Client: The target is L-rhamnose mutarotase from Lentisphaerota: MIRKAFYMEIQPGRIAEYTRVHNPIPEELAAIIKRHGVHNYSIFHHPGTNAMFGYMEIESEEEFAKIGSYECCHKWWKQMTENLVCAAPGADKAKEEEMNEVFHLD
The starting nanobody, numbered sequentially, is: QVQLVESGGGLVQAGGSLRLSCAASGRTSSKLSIGWFRQAPGKEREIVGAIRHFWGYIYYADSVRGRVTISRDYAQNTVYLQMNSLKPEDTAVYYCAARTDGGYFDPTDEDNYAYWGQGTQVTVSS

Backbone model:
Amino acid sequence: MIRKAFYMEIQPGRIAEYTRVHNPIPEELAAIIKRHGVHNYSIFHHPGTNAMFGYMEIESEEEFAKIGSYECCHKWWKQMTENLVCAAPGADKAKEEEMNEVFHLD
Amino acid sequence: QVQLVESGGGLVQAGGSLRLSCAASGRTSSKLSIGWFRQAPGKEREIVGAIRHFWGYIYYADSVRGRVTISRDYAQNTVYLQMNSLKPEDTAVYYCAARTDGGYFDPTDEDNYAYWGQGTQVTVSS
């Protein structure tokens, strides 16, 4: 499996709502993510800086890239712009920055 | 080191459809993101839509939302722009542009794309 990590930022005062809507995420969204081979998906919040870190493992890049074709996913990502920092006003999805792996231990 | 070739442009009547293709070759990667831009005569180049490698996130500009669809064929390393219900205002040269790393997440900013095709003309007659 391929390890993926990414960085986001939570807007001040939004972590409680962000947490609430992820526990649980909508069933259709969860089903799409699992169907396309995403495993061990966690999002971590650093309280001191409001940094957010996502970690997941994917079966393939091609299957992972199919998730972005679903309207369910686009509606979810648009909703998250109310909680997460965006790159520009009116964005349809919050800023996400892919991270490089610098160490791995089995 | 990435080469991009657009195709599928041409003349079409208003209300018609076209499918543009962006074929990528050279030193491509699994992190390839493709943006479609267009430039009408006398206008600044503008985003039409993009597909990012991460999640396969698809962005559409408001001016074309509901009328265009972006799709990707991994086996052919090609991204398609399907345009429906074409209007004379869609007349432009259409360019595909590529980004090969997982950097900044704004697909609308031309400066995020390092490689550009030469463009294909789309002309919509009334």

Consultant: All structures and outcomes here are computed, and none has been tested experimentally.

Client: Take tyrosine in place of the binder's Lys31, valine for Ile58 and tryptophan for Phe105. Ile58 rests on the target's Gly68 and Ser69, and the others contribute little contact. Does this design hold on as well?

Consultant: Yes, about as well in the prediction, and the parent stays. The shorter valine only grazes target Gly68 and His74, while binder Arg52 gains a possibly compensating salt bridge to target Glu96.

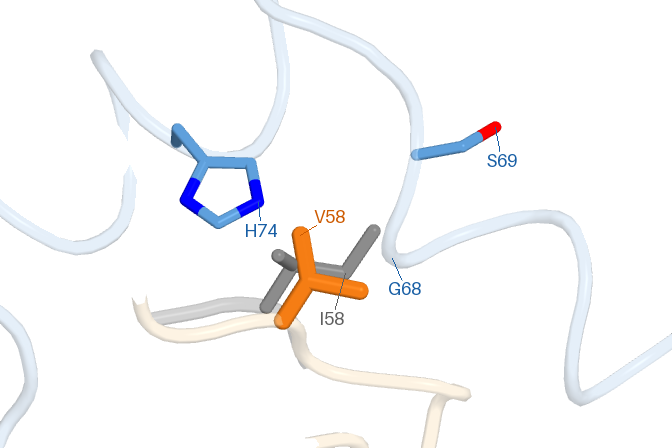
Valine for Ile58 near Gly68 and Ser69, with old side chains gray, new ones orange and target residues blue. Dashes in these pictures mark polar contacts in a single prediction; only those that persist from model to model count as bonds in the text.

Client: Does it help to put isoleucine in place of Phe54, lysine for Gly103 and phenylalanine for Tyr104? Phe54 packs against target Phe6, Met56, Phe64 and Glu98, and Tyr104 against Ala87 and Lys95.

Consultant: It harms predicted binding. Ile54 reaches only target Glu96 and Glu98, so lost hydrophobic packing may contribute.

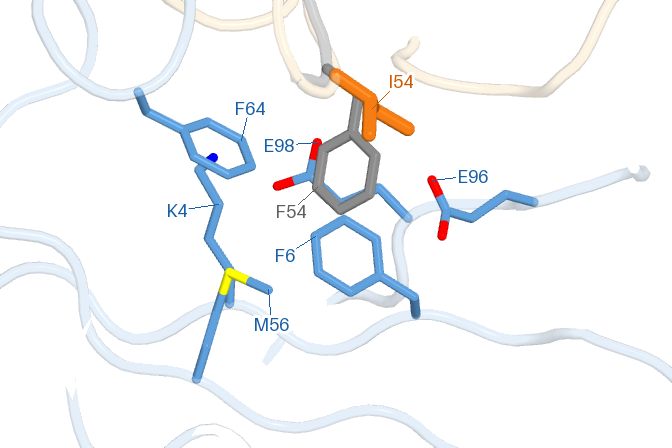
Isoleucine for Phe54 near target Phe6, Met56 and Phe64.

Client: What happens to affinity with asparagine in place of Gly56, phenylalanine for Tyr57, tryptophan for Gly102 and valine for Phe105? Tyr57 lies against target His74, Trp77 and Lys93.

Consultant: Predicted affinity falls sharply, and no reliable complex emerges. Enlarging two glycines could crowd the interface or strain the loops.

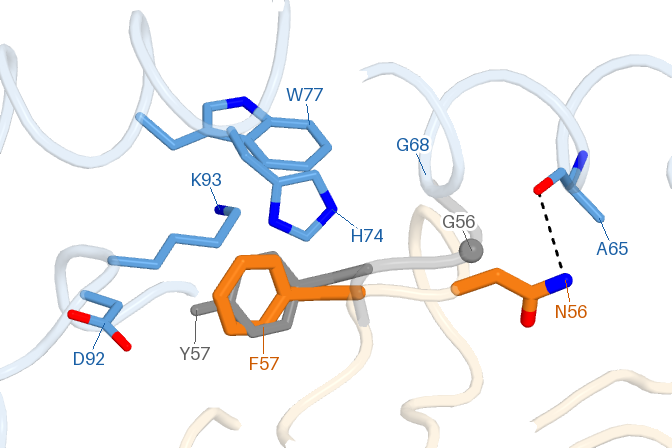
Phenylalanine for Tyr57 and asparagine for Gly56 near target Gly68 and Trp77.

Client: Does the grip survive histidine in place of Tyr57, phenylalanine for Ile58, lysine for Gly102 and glycine for Phe105? Gly102 only brushes target Glu98.

Consultant: No, it is predicted to be far weaker, with no dependable placement. Histidine may cover target Trp77 poorly, but the cause is unresolved.

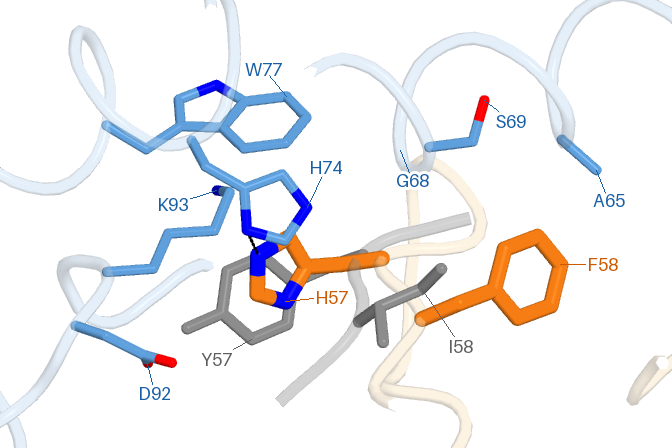
Histidine for Tyr57 and phenylalanine for Ile58 near target His74 and Trp77.

Client: Tell me plainly about arginine in place of both Tyr57 and Gly103, leucine for Tyr59 and isoleucine for Asp106. Tyr59 skims target Asp92, and Gly103 skims Glu96.

Consultant: They harm modelled binding severely, leaving the docking uncertain. Arg57 trades a ring for a positive charge, possibly unwelcome beside target Lys93.

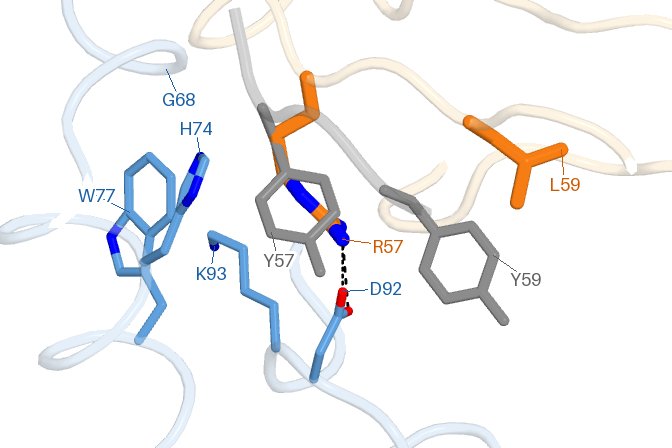
Arginine for Tyr57 and leucine for Tyr59 near target Asp92 and Lys93.

Client: And affinity with tryptophan in place of Ser30, which grazes target Glu61, phenylalanine for both Tyr57 and Tyr104, and leucine for Phe105?

Consultant: Predicted affinity holds steady, so the parent stays. Both phenylalanines keep the tyrosines' contacts, suggesting the hydroxyls are dispensable here. Trp30 settles on target Glu61, while binder His53 loses its hydrogen bond to target Glu98.

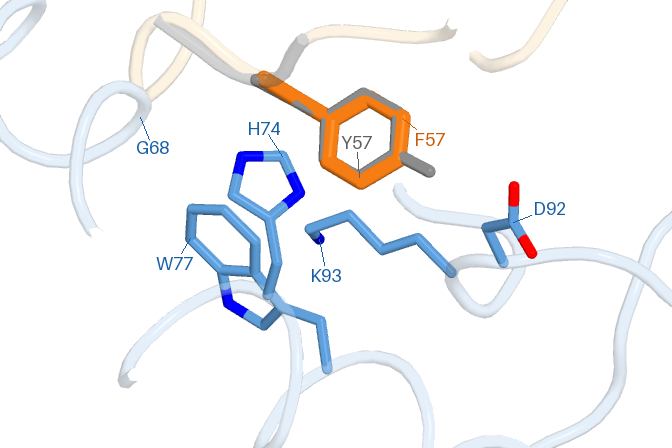
Phenylalanine for Tyr57 near target His74, Trp77 and Lys93.

Client: Does it hold on with leucine in place of both Phe54 and Tyr59, valine for Gly56 and glutamate for Tyr104? Gly56 lightly touches target Ala65, Gly68 and Ser69.

Consultant: No, far less well in the prediction, with no trustworthy arrangement. Branched valine may not fit where glycine sits, though nothing isolates it.

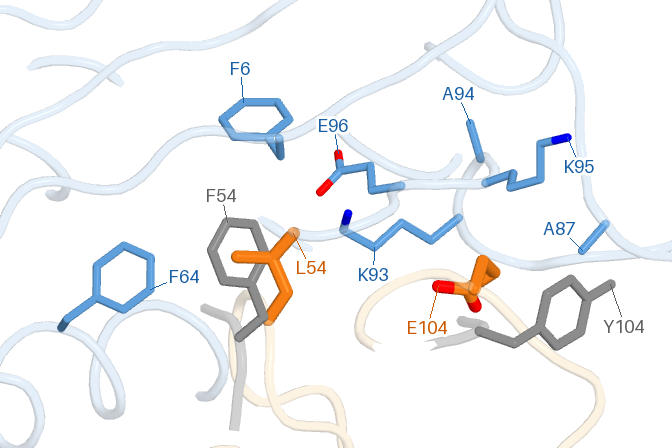
Leucine for Phe54 and glutamate for Tyr104 near target Phe6 and Lys95.

Client: Does methionine in place of Trp55 help, alongside tyrosine for Gly56, tryptophan for Tyr57 and threonine for Ile58? Trp55 packs against target Tyr41, Met56, Phe64, Ile67 and Trp77, and hydrogen-bonds to Glu96 and, backbone to backbone, Gly68.

Consultant: The set badly harms predicted binding, and no convincing complex forms. Methionine lacks tryptophan's broad ring and its hydrogen-bond donor, a plausible cost.

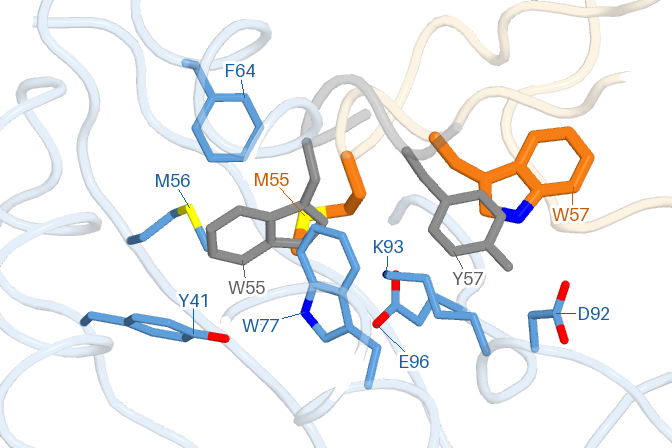
Methionine for Trp55 and tryptophan for Tyr57 near target Phe64 and Trp77.

Client: What does affinity do with tyrosine in place of Trp55, glutamine for Tyr57, tryptophan for Lys31 and glutamate for Phe105? Lys31 grazes target Glu98 and Asn100.

Consultant: It is predicted to drop steeply, again without a credible fit. Replacing both central rings probably sacrifices too much packing.

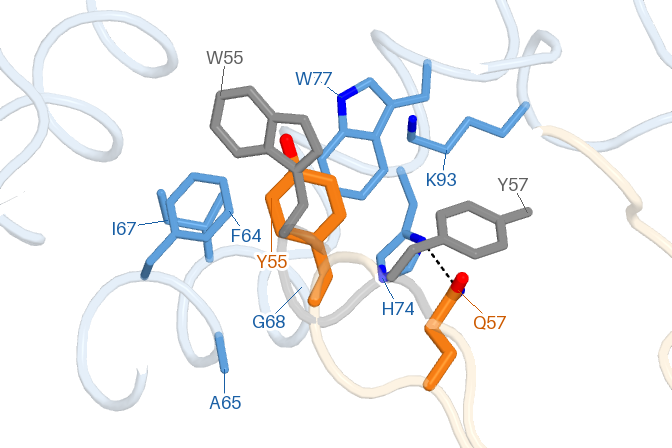
Tyrosine for Trp55 and glutamine for Tyr57 near target Phe64 and Trp77.

Client: Does it hold on with leucine in place of both Phe54 and Ile58, which pack against the target, and tyrosine for Pro107, which doesn't?

Consultant: Yes, and even better in the prediction, so this becomes the parent. Leu54 meets target Phe6, Phe64 and Glu96, and Leu58 keeps Gly68 and Ser69. Binder Trp55 now reaches target Phe6, perhaps given room by the smaller leucine, though the three substitutions share the credit.

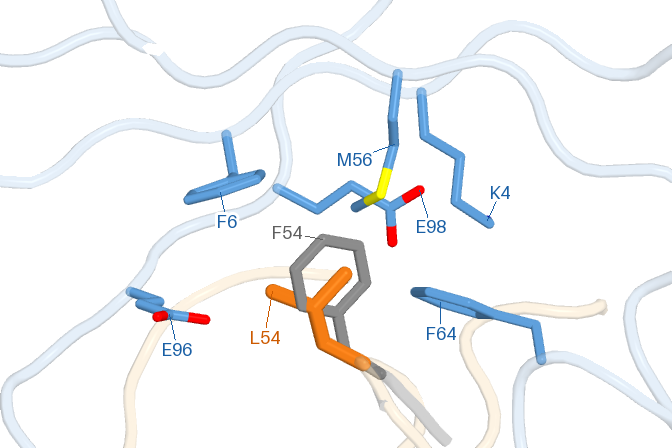
Leucine for Phe54 near target Phe6, Phe64 and Glu96.

Client: Help or harm from proline in place of Ser30, phenylalanine for both Tyr57 and Leu58, and asparagine for Tyr107? Ser30 now rests on target Glu61.

Consultant: Harm, as modelled. Phe58 trades target Ser69 for His74, and binder Leu54 loses target Phe6, so the bulkier ring may shift the loop.

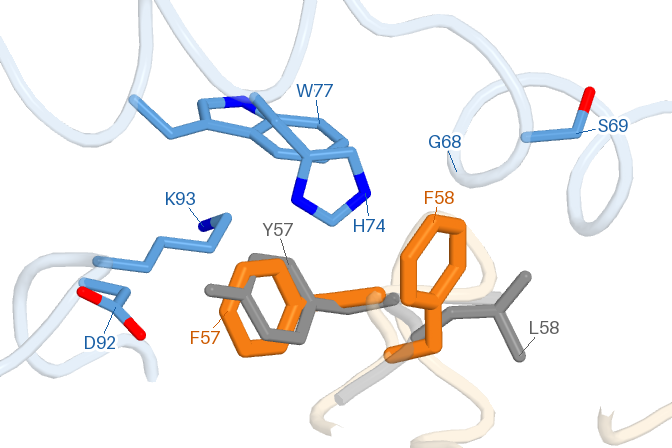
Phenylalanine for Tyr57 and Leu58 near target Ser69 and His74.

Client: And affinity with tyrosine in place of Ser30, histidine for Leu54, tryptophan for Tyr57 and arginine for Gly102? Gly102 now shares a backbone hydrogen bond with target Glu98.

Consultant: Predicted affinity falls. His54 hydrogen-bonds to target Glu96, but the backbone bond to Glu98 goes and binder Trp55 leaves target Phe6. Those losses may outweigh the gain.

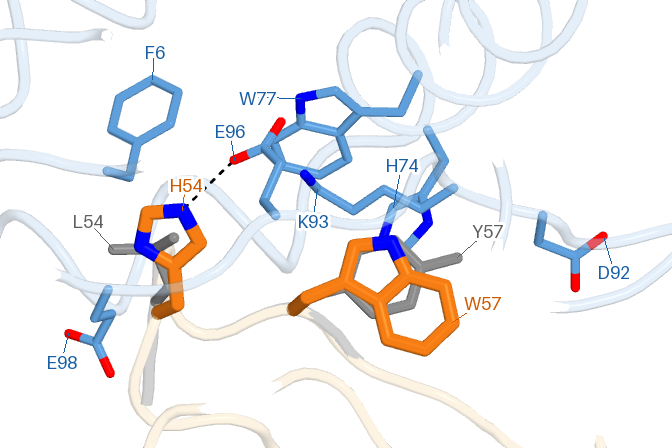
Tryptophan for Tyr57 and histidine for Leu54 near target Trp77 and Glu96.

Client: Is the hold as good with asparagine in place of Gly56, alanine for Leu58, tyrosine for Gly102 and histidine for Tyr107? Leu58 covers target Gly68 and Ser69.

Consultant: No, it is predicted to be much weaker, although Asn56 hydrogen-bonds to target Ala65 and Tyr102 to Asn100. Alanine's lost packing and the vanished backbone bond to target Glu98 probably matter more.

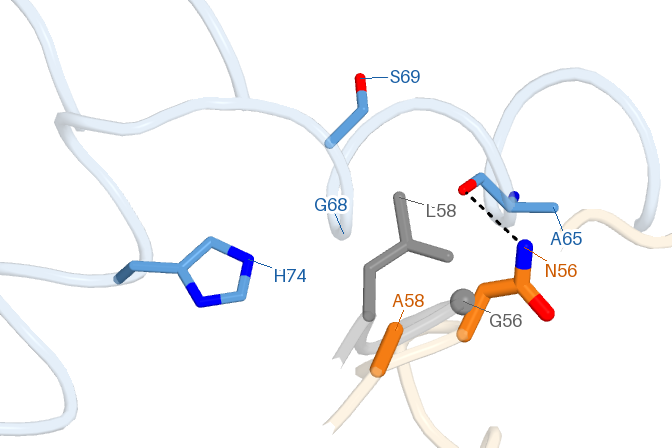
Asparagine for Gly56 and alanine for Leu58 near target Ala65 and Gly68.

Client: Does it help to put methionine in place of Arg52 and aspartate for Tyr104, Asn112 and Ala114? Arg52 grazes target Glu96, and Tyr104 leans on Ala87 and Lys95.

Consultant: It helps predicted binding, giving a new parent. Asp104 stays against target Lys95, where a negative charge should suit. The other three make no lasting contact, so their share is unclear.

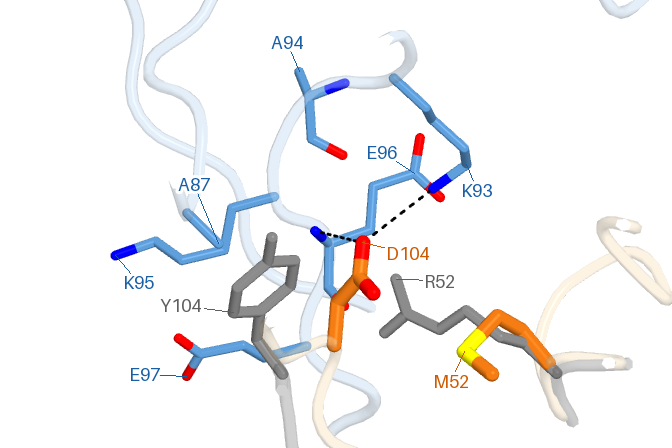
Aspartate for Tyr104 and methionine for Arg52 near target Lys95 and Glu96.

Client: What happens with asparagine in place of Ser30, leucine for Lys31, and tyrosine for both Gly103 and Asp104? Lys31 now touches target Glu98 and hydrogen-bonds to Asn100.

Consultant: Predicted affinity falls. Tyr104 contacts target Ala87, Lys95 and Glu97, but Leu31 loses touch. Giving up the charge beside target Lys95 may contribute.

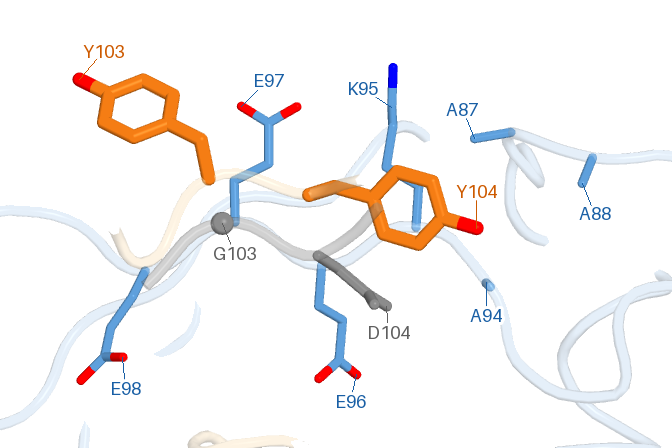
Tyrosine for Asp104 and Gly103 near target Lys95 and Glu97.

Client: Does it hold on with phenylalanine in place of Leu54, leucine for Tyr57 and alanine for Gly103? Leu54 now lies against target Glu96 and Glu98.

Consultant: No, far less well in the prediction. Phe54 reaches target Phe6 and Phe64, but Leu57 loses His74 and Leu58 loses Ser69. Position 57 seems to need a broad ring.

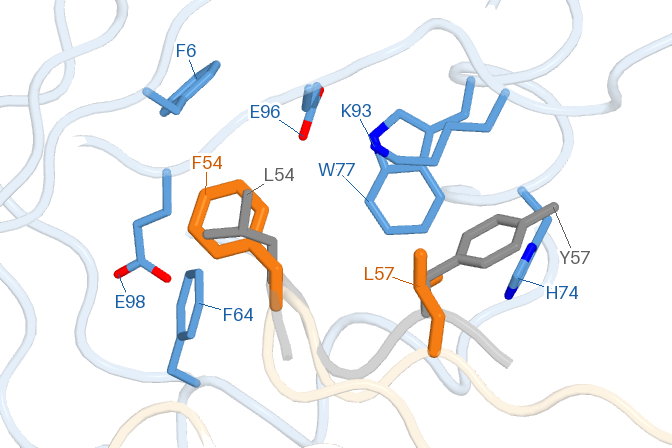
Phenylalanine for Leu54 and leucine for Tyr57 near target Phe6 and His74.

Client: Help or harm from lysine in place of both Leu54 and Gly102, phenylalanine for Tyr57 and glutamine for Phe105, which skims target Ala87?

Consultant: Heavy harm to modelled binding. Lys54 touches only target Phe64, and binder positions 31, 53 and 102 all release target Glu98. Neither lysine pairs with the nearby glutamates, and losing that network is a likely cost.

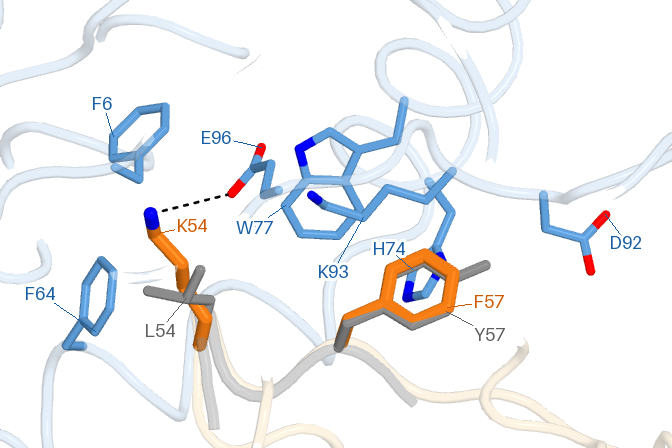
Phenylalanine for Tyr57 and lysine for Leu54 near target Phe64 and Trp77.

Client: What about affinity with arginine in place of Thr108 and asparagine for Thr28, Ser33 and Asp111? None has steady target contact.

Consultant: Predicted affinity rises, and this becomes the parent, although binder Lys31 loses its contacts. Arg108 hydrogen-bonds to the backbone of target Pro89 and Gly90. Its long reach plausibly adds an anchor, but the asparagines could contribute indirectly.

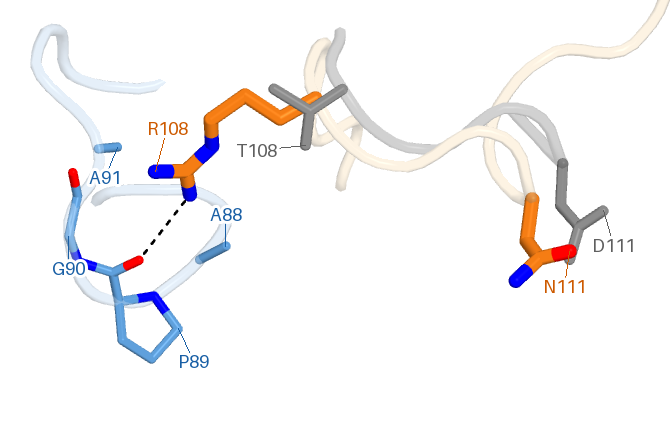
Arginine for Thr108 and asparagine for Asp111 near target Pro89 and Gly90.

Client: Does it hold on with asparagine in place of Leu54, phenylalanine for Trp55, tyrosine for Gly56 and lysine for Tyr57? These span the target's Phe6, Trp77 and Glu96.

Consultant: No, predicted binding is far weaker, with no reliable complex. Rewriting the loop's tip probably dismantles its main anchor.

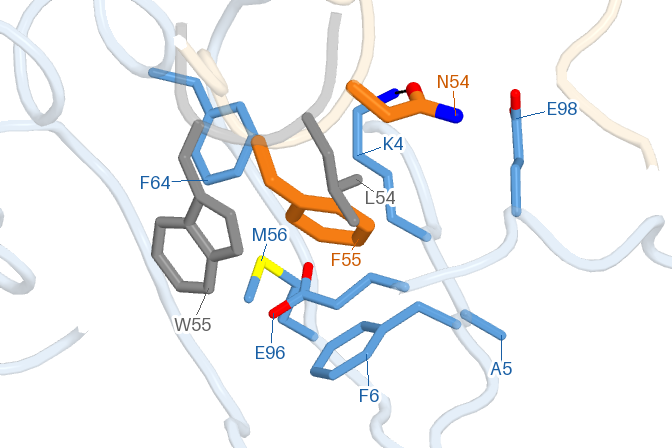
Phenylalanine for Trp55 and asparagine for Leu54 near target Phe6 and Phe64.

Client: Which design is best, and what does this target want?

Consultant: The design that introduces Arg108, predicted to bind far better than the start: QVQLVESGGGLVQAGGSLRLSCAASGRNSSKLNIGWFRQAPGKEREIVGAIMHLWGYLYYADSVRGRVTISRDYAQNTVYLQMNSLKPEDTAVYYCAARTDGGDFDYRDENDYDYWGQGTQVTVSS

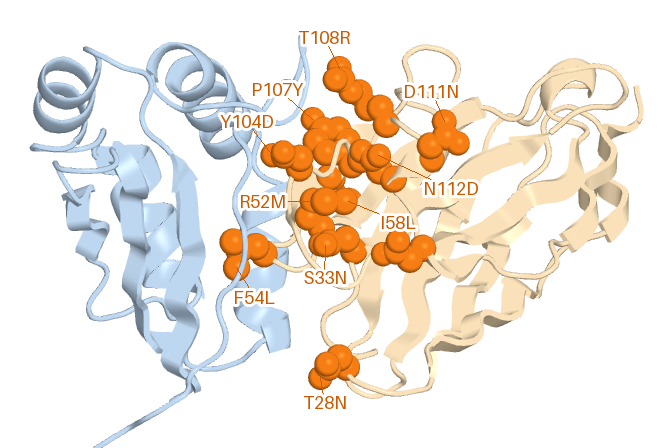
The final complex, target pale blue and binder pale orange, with changed side chains as orange spheres.

The predictions favor CDR2 as the core, with Trp55 among the target's Phe6, Tyr41, Met56, Phe64, Ile67 and Trp77, and tyrosine or phenylalanine at 57 against His74, Trp77 and Lys93. They favor leucine at binder positions 54 and 58. Around the edge, they favor polar partners: His53 for target Lys4 and Glu98, Asp104 for a salt bridge with Lys95, and Arg108 for the backbone of Pro89 and Gly90.

They argue against replacing the binder's Trp55, removing the ring at 57, or enlarging Gly56, Gly102 or Gly103. Because substitutions always come in groups, these preferences remain inferences.